A minibinder on the helical face of a PadR regulator

The surface that the binder covers is built mainly from one long helix of the target, a PadR family transcriptional regulator from the Terrabacteria group. Along it, nonpolar side chains lie among charged ones, many of them acidic. The binder has 77 residues and meets this surface with its second and third helices. None of these binders has been made or assayed, so every structure and outcome is a prediction.

Target sequence, possibly one domain of the protein: MIELLILYSLKKRERTLYSLRSDIFEKFGYFTKPSTGTIHPALKRLLKSNVITIRNDFSSGGKKSTYYGLALHWQKKFNDLFFTPLSENPTIFFKEIQSRIAVMSLLENDLKETFIKDILIRLESFMLDLQNALDDEYASYDKYQLALLKKNIADINSYKTFINELEAQ

Starting binder: GLLEFVKEKIKGMDYLEAQKFAVEVYLYLKKAAEEAGKEKGDKKLMRRLIREAFKIYRELKEFIAELKKEREEEEEQ

Computed backbone of the complex, before any changes:
Amino acid sequence: MIELLILYSLKKRERTLYSLRSDIFEKFGYFTKPSTGTIHPALKRLLKSNVITIRNDFSSGGKKSTYYGLALHWQKKFNDLFFTPLSENPTIFFKEIQSRIAVMSLLENDLKETFIKDILIRLESFMLDLQNALDDEYASYDKYQLALLKKNIADINSYKTFINELEAQ
Amino acid sequence: GLLEFVKEKIKGMDYLEAQKFAVEVYLYLKKAAEEAGKEKGDKKLMRRLIREAFKIYRELKEFIAELKKEREEEEEQ
């Protein structure tokens, strides 16, 4: 969810659209590279919700610049967005949690703990699906399908370790 | 049933309490599922019951989100 990355970037300072995209690319480009066609509509949604502010200013040289910033009550809206229910689809789920982990420093500690528990519960649900698939006596998996199944099980275990380490910090 | 009972309890909680309570409900149901599966020696039963616990948990998360939205709309009046 790009709104979370936008709010995180604006926490440091007000930014133009260009500066905002640049900051997101610099910090989070290893997992997301949003276009201006993605960022601009998200800014409109955040403006409509009164989560961010907009002002116009003139640079030296007389060029008009539009700046976005956090509104006074941005924290409530950030929390609501952060806790939007996560997808049941594993591909979408793992994509969604990267943005959330990247910005979870903006959560209060009790909410960080809640988020970690939510992730661990979801990882358990995915593991149940994988274990059921592995134990299916009537499945005729070829060697590549079995390897993929085992890879996914290993990935869930690796994610559990990672998530637990976040709490220990 | 259980879902209706738990939702009614959640209505008396603030957002953080509700989130913690949903986790507690899940863990309670999971423990019961593990005990039932252990008693009968049936891993498929255990996994089915844990999946039902997860479905209840998901429903509670949706309900908490809806409740928070309704409360914020009332505050904005």
């Amino acid at each position: 969810m790009i709104e979370l990355l936008i709010l995180y970037s604006l926490k440091k300072r007000e930014r133009t659209l260009y500066s905002l995209r640049s900051d997101i690319f610099e910090k989070f480009g290893y997992f997301t590279k949003p276009s201006t066609g993605t960022i601009h509509p998200a800014l409109k949604r955040l403006l409509k919700s009164n989560v961010i502010t907009i002002r116009n200013d003139f640079s030296s040289g007389g060029k008009k610049s539009t700046y976005y910033g956090l509104a006074l009550h941005w924290q409530k809206k950030f929390n609501d967005l952060f806790f939007t229910p996560l997808s049941e689809n594993p591909t979408i789920f793992f994509k969604e949690i990267q943005s959330r982990i990247a910005v979870m420093s903006l959560l209060e500690n009790d909410l960080k703990e809640t988020f970690i528990k939510d992730i661990l519960i979801r990882l358990e649900s995915f593991m149940l699906d994988l274990q059921n698939a592995l134990d299916d006596e009537y499945a005729s998996y070829d060697k590549y399908q079995l390897a993929l199944l085992k890879k996914n099980i290993a990935d869930i275990n690796s994610y559990k370790t990672f998530i637990n380490e976040l709490e220990a910090q | 049933g259980l879902l209706e009972f738990v939702k009614e309890k959640i209505k008396g909680m603030d957002y953080l309490e509700a989130q913690k309570f949903a986790v507690e409900v899940y863990l309670y149901l999971k423990k019961a599922a593990e005990e039932a599966g252990k008693e009968k020696g049936d891993k498929k039963l255990m996994r089915r019951l844990i999946r039902e616990a997860f479905k209840i948990y998901r429903e509670l998360k949706e309900f908490i989100a809806e409740l928070k939205k309704e409360r914020e709309e009332e505050e904005e009046q």

The starting design is the running best until a variant improves on it. With that design as the baseline, L16D lowers predicted affinity. Binder L16, on helix 2, rests against target D110 and L111. Aspartate offers less nonpolar surface and may hold its negative charge too near D110, though the variant yields no reliable pose in which to check.

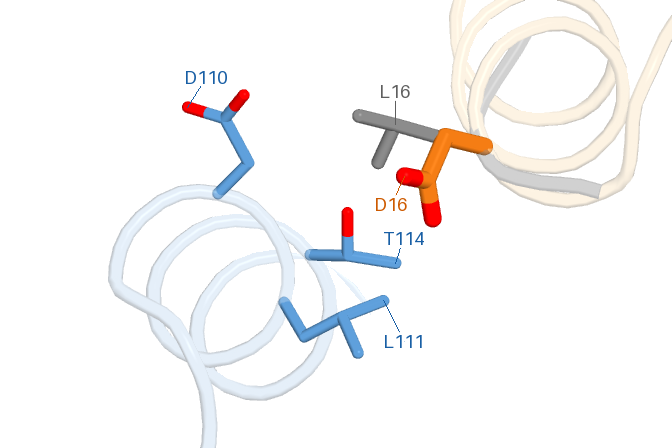
L16D laid onto the earlier pose beside target D110, L111 and T114, with the old side chain gray, the new one orange and the target's residues blue. Here and below, any dashes link polar atoms that lie close in one sampled model; some don't hold up in repeat predictions, and the text doesn't count them.

Variant Y26L, modelled against the target, shows a loss in affinity. Y26, further along binder helix 2, lies on target I121 and hydrogen-bonds to E124. Leucine has neither the ring nor the hydroxyl, and with its placement uncertain, this trial cannot say which is missed.

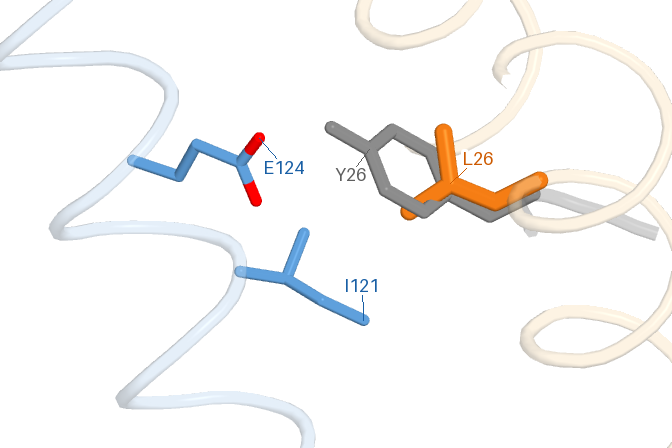
Y26L with target I121 and E124.

The pair L16K and Y57M is likely a setback for predicted binding. Lysine replaces the leucine beside target D110 and L111, while methionine, on binder helix 3, replaces a tyrosine that hydrogen-bonds to D118 and touches I121. No dependable pose emerges, and either mutation could be responsible.

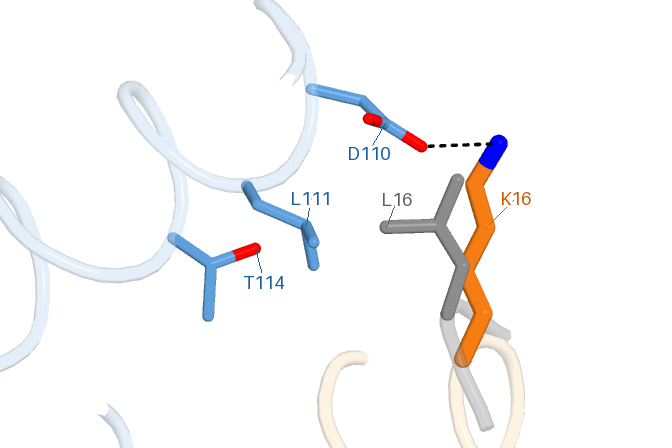
L16K with target D110, L111 and T114.

Adding Y26F to the binder should leave binding much the same. Phenylalanine keeps the contact with target I121 but gives up the hydrogen bond to E124. Set beside the leucine result, this suggests that the ring matters more than the hydroxyl. The starting design remains the running best.

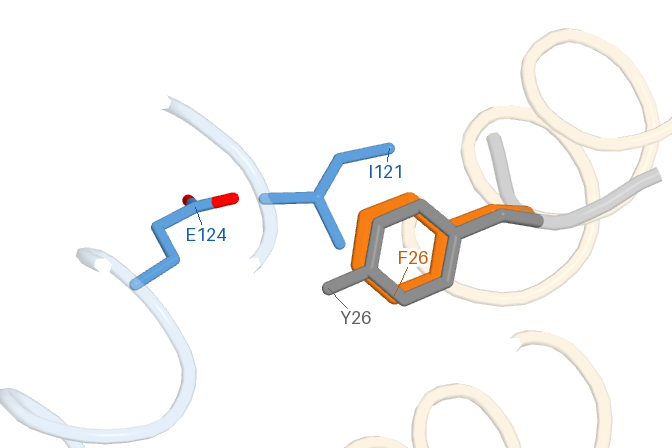
Y26F with target I121 and E124.

For F54N with E72R, the prediction is far worse. F54, on binder helix 3, covers target I121, R122 and S125, a surface that the small, polar asparagine would cover less fully. Arginine at 72 could in principle relieve the repulsion between binder E72 and target D80, but the complex is too uncertain to show either effect.

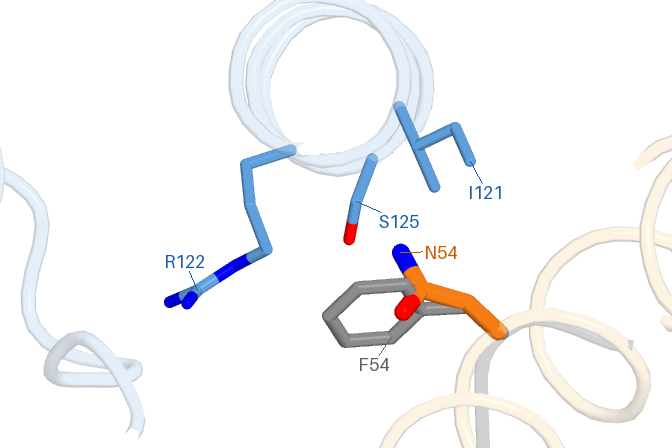
F54N laid onto the earlier pose beside target I121, R122 and S125.

Against the running best, Y57M alone lowers predicted affinity. Methionine still touches target I121 but loses the hydrogen bond to D118, and binder V23 slips off I121. Nonpolar contact alone seems insufficient at 57, where a hydrogen-bond donor can serve the target's aspartate.

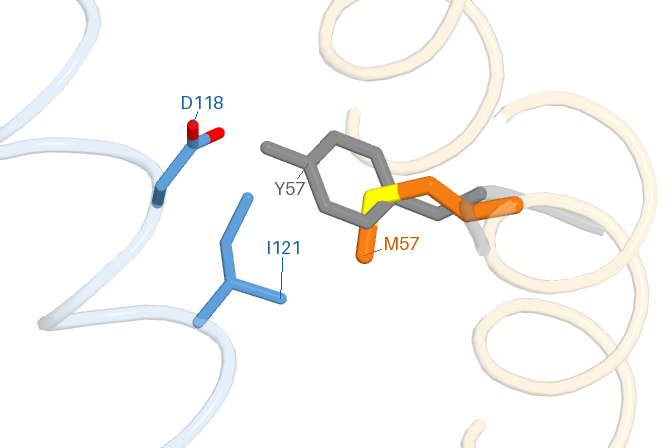
Y57M with target D118 and I121.

The variant carrying F54N and E72D shows a large computed loss in affinity. The ring over target I121 is again removed, this time with a negative charge retained at binder position 72, and no convincing pose results. Suspicion falls on F54N, common to both pairs, but it is never tried alone.

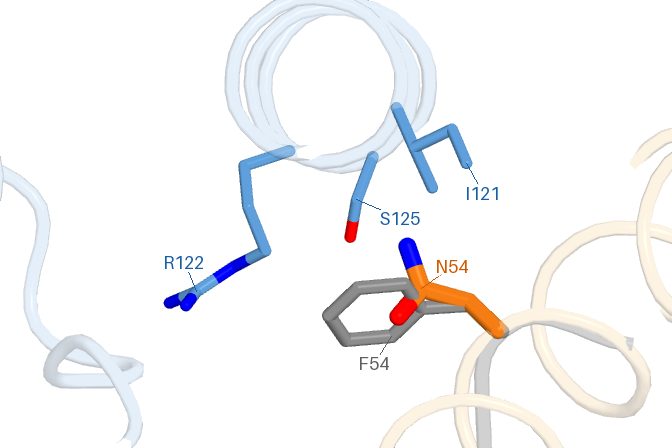
F54N, from the pair with E72D, laid onto the earlier pose beside target I121, R122 and S125.

Together, V23A and I50V are likely a wash for predicted binding. Both trim a nonpolar side chain. On binder helix 2, alanine only grazes target K117, D118 and I121, where valine sat against K117 and I121. On helix 3, valine at 50 still reaches L128. Slightly less bulk appears tolerable at these sites.

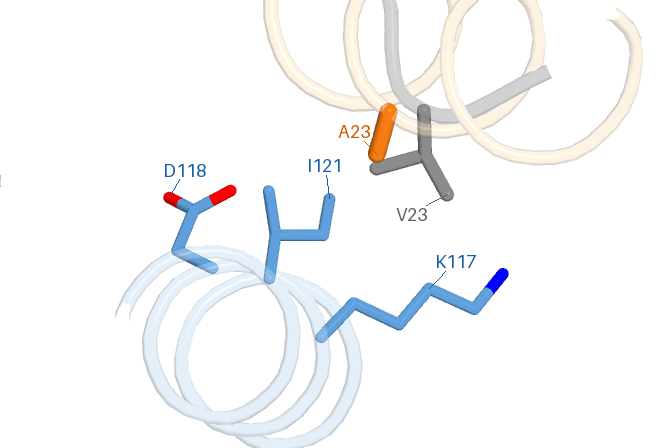
V23A with target K117, D118 and I121.

Introducing V23L and E75S should make binding weaker. Leucine touches the same target residues as valine, K117 and I121, while serine near the binder's end gives up a salt bridge to target K76. The lost charge pair could explain the result, but so could crowding by the larger leucine.

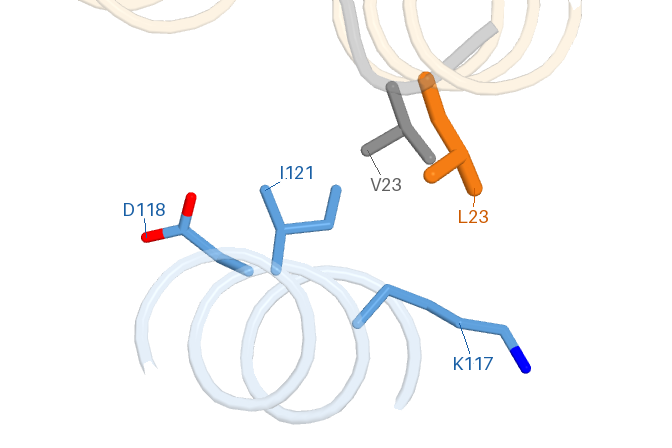
V23L with target K117, D118 and I121.

For F54I, the prediction is better, and this variant becomes the running best. Isoleucine keeps target I121 and S125 and exchanges R122 for E124. Binder E72 gains a salt bridge to K76, although Y26 loses its hydrogen bond to E124 and V23 leaves I121. A compact, branched side chain may seat more comfortably against the target helix than the ring, but the mixed contact changes do not establish this.

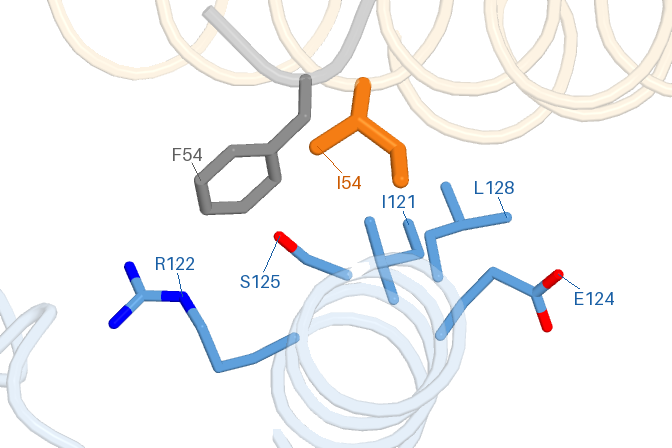
F54I with target I121, R122, E124, S125 and L128.

With this running best as the baseline, Y15G and Y57R sharply lower predicted affinity. Binder Y15 only brushes target F83 and L111, but glycine removes its side chain and tends to destabilize helices. Arginine could pair with D118, yet may fit less well than a ring against I121. Without a trustworthy pose, the two effects cannot be separated.

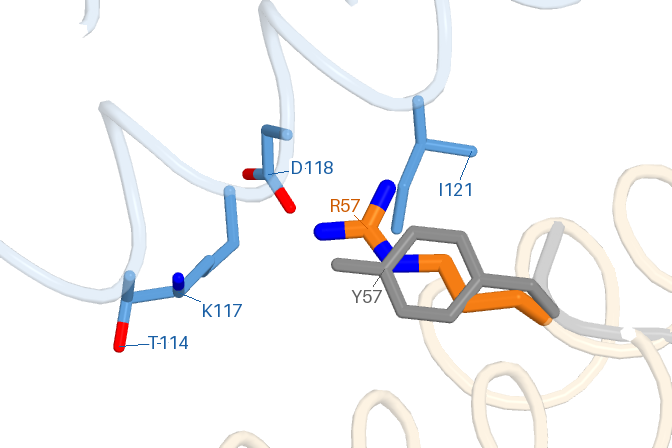
Y57R laid onto the earlier pose beside target T114, K117, D118 and I121.

Variant I54N with K68R, modelled against the target, shows little change in affinity. Asparagine keeps only S125 of isoleucine's three partners, and arginine touches target D80 without lysine's salt bridge. Binder Y26 and K30 regain contacts with E124, perhaps compensating. Asparagine at 54 is therefore tolerable in some settings, and the earlier large losses cannot be assigned to it alone. Neither mutation is kept.

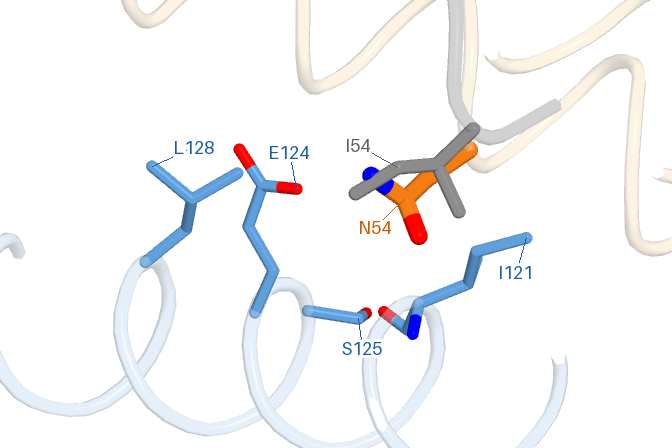
I54N with target I121, E124, S125 and L128.

The combination of L16E and Y57H is likely a large improvement in predicted binding, and both join F54I in the running best. Binder residue 16 leaves target D110, keeps L111 and now hydrogen-bonds to N79. Histidine preserves the hydrogen bond to D118 and lies against both D118 and I121. Binder Y15 settles onto D80 and F83, hydrogen-bonding to the F83 backbone, while I50 loses L128. Glutamate's extra methylene may allow a reach that aspartate lacks, and histidine offers a donor on a smaller ring, but the credit belongs to the pair.

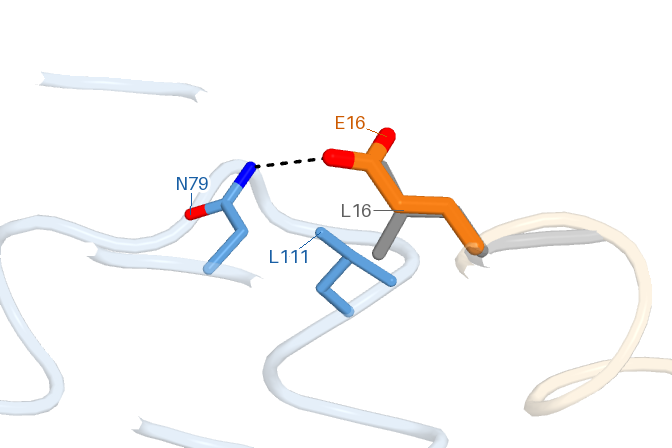
L16E with target N79 and L111, the old binder laid onto the new pose.

Adding V6L to this binder should make binding much weaker. Position 6, on helix 1, has no lasting contact with the target as either residue. Yet binder Y15 loses its hydrogen bond to F83, and K20 loses a salt bridge to D110, while I50 regains L128. The larger side chain may disturb the binder's own packing and so shift helix 2.

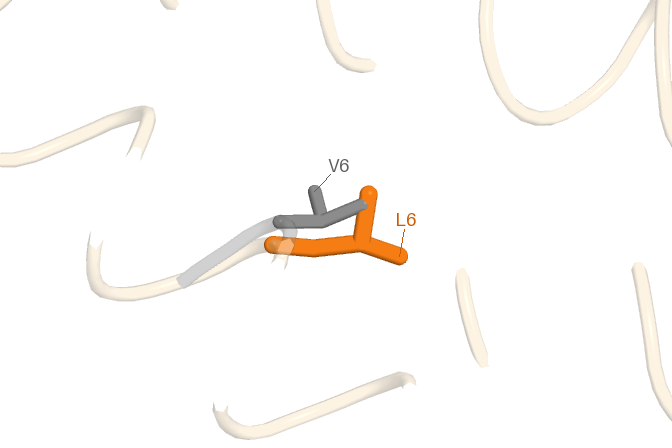
V6L, with no target residue close enough to be drawn.

For Q19N, the prediction is far worse. In the running best, binder Q19 leans on target F83. Asparagine has the same amide on a shorter stalk and is less favorable in a helix, so it may fall short of the ring or unsettle helix 2. The pose is too uncertain to tell.

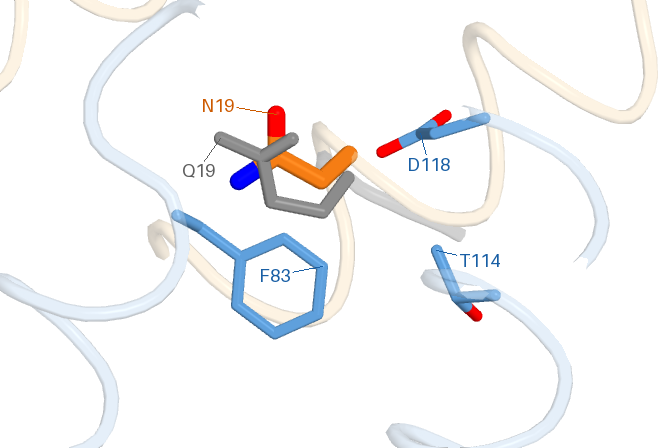
Q19N laid onto the earlier pose beside target F83, T114 and D118.

Relative to the running best, A36I greatly lowers predicted affinity. Neither side chain at this site on binder helix 2 holds a contact with the target, yet the binder docks differently. Direct contacts offer no explanation, though the added bulk may alter how the binder's helices fit together.

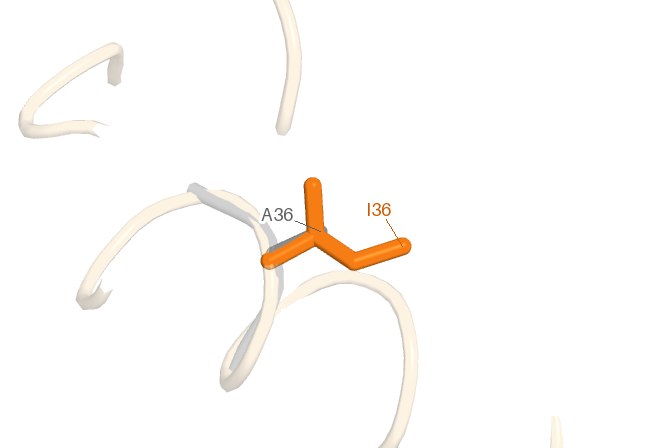
A36I with the old binder laid onto the new pose, and no target residue close enough to be drawn.

Variant R51L, modelled against the target, shows a large loss in affinity. R51, on binder helix 3, lies against target L128, which might seem to invite a leucine, but the variant has no well-defined pose. Arginine's length may matter, as may its positive charge near an acidic surface: in the starting design it pairs with target D129.

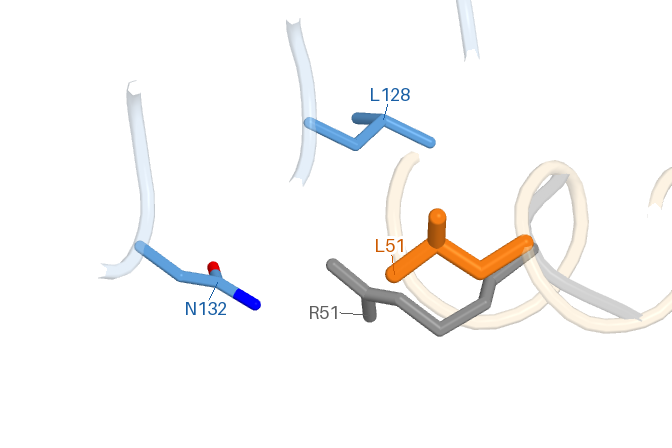
R51L laid onto the earlier pose beside target L128 and N132.

The best design overall carries L16E, F54I and Y57H. It is predicted to bind far better than the start, with a confidently modelled interface.

Final binder: GLLEFVKEKIKGMDYEEAQKFAVEVYLYLKKAAEEAGKEKGDKKLMRRLIREAIKIHRELKEFIAELKKEREEEEEQ

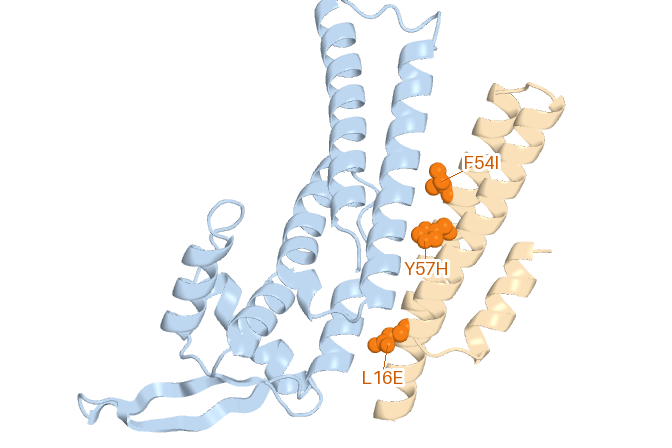
The final complex, with the target pale blue, the binder pale orange and the side chains that differ from the start as orange spheres.

The predictions favor a binder that surrounds target I121 with an aromatic ring at 26, a compact nonpolar residue such as isoleucine at 54, and a ring at 57 that can hydrogen-bond to D118. Histidine at 57 does best, in company with a glutamate at 16 that reaches target N79. Nearby, binder Y15 and Q19 cover target F83. Long, positive side chains line the interface: binder K20, R47, R58 and K61 pair with target D110, D135, E88 and D118 respectively, and R51 lies on L128.

The predictions disfavor aspartate at 16, shortening Q19, exchanging the rings at 26 or 57 for nonpolar chains, and replacing R51 with leucine. They also argue against extra bulk at 6 and 36, positions that lie outside the interface but appear to help hold it in place.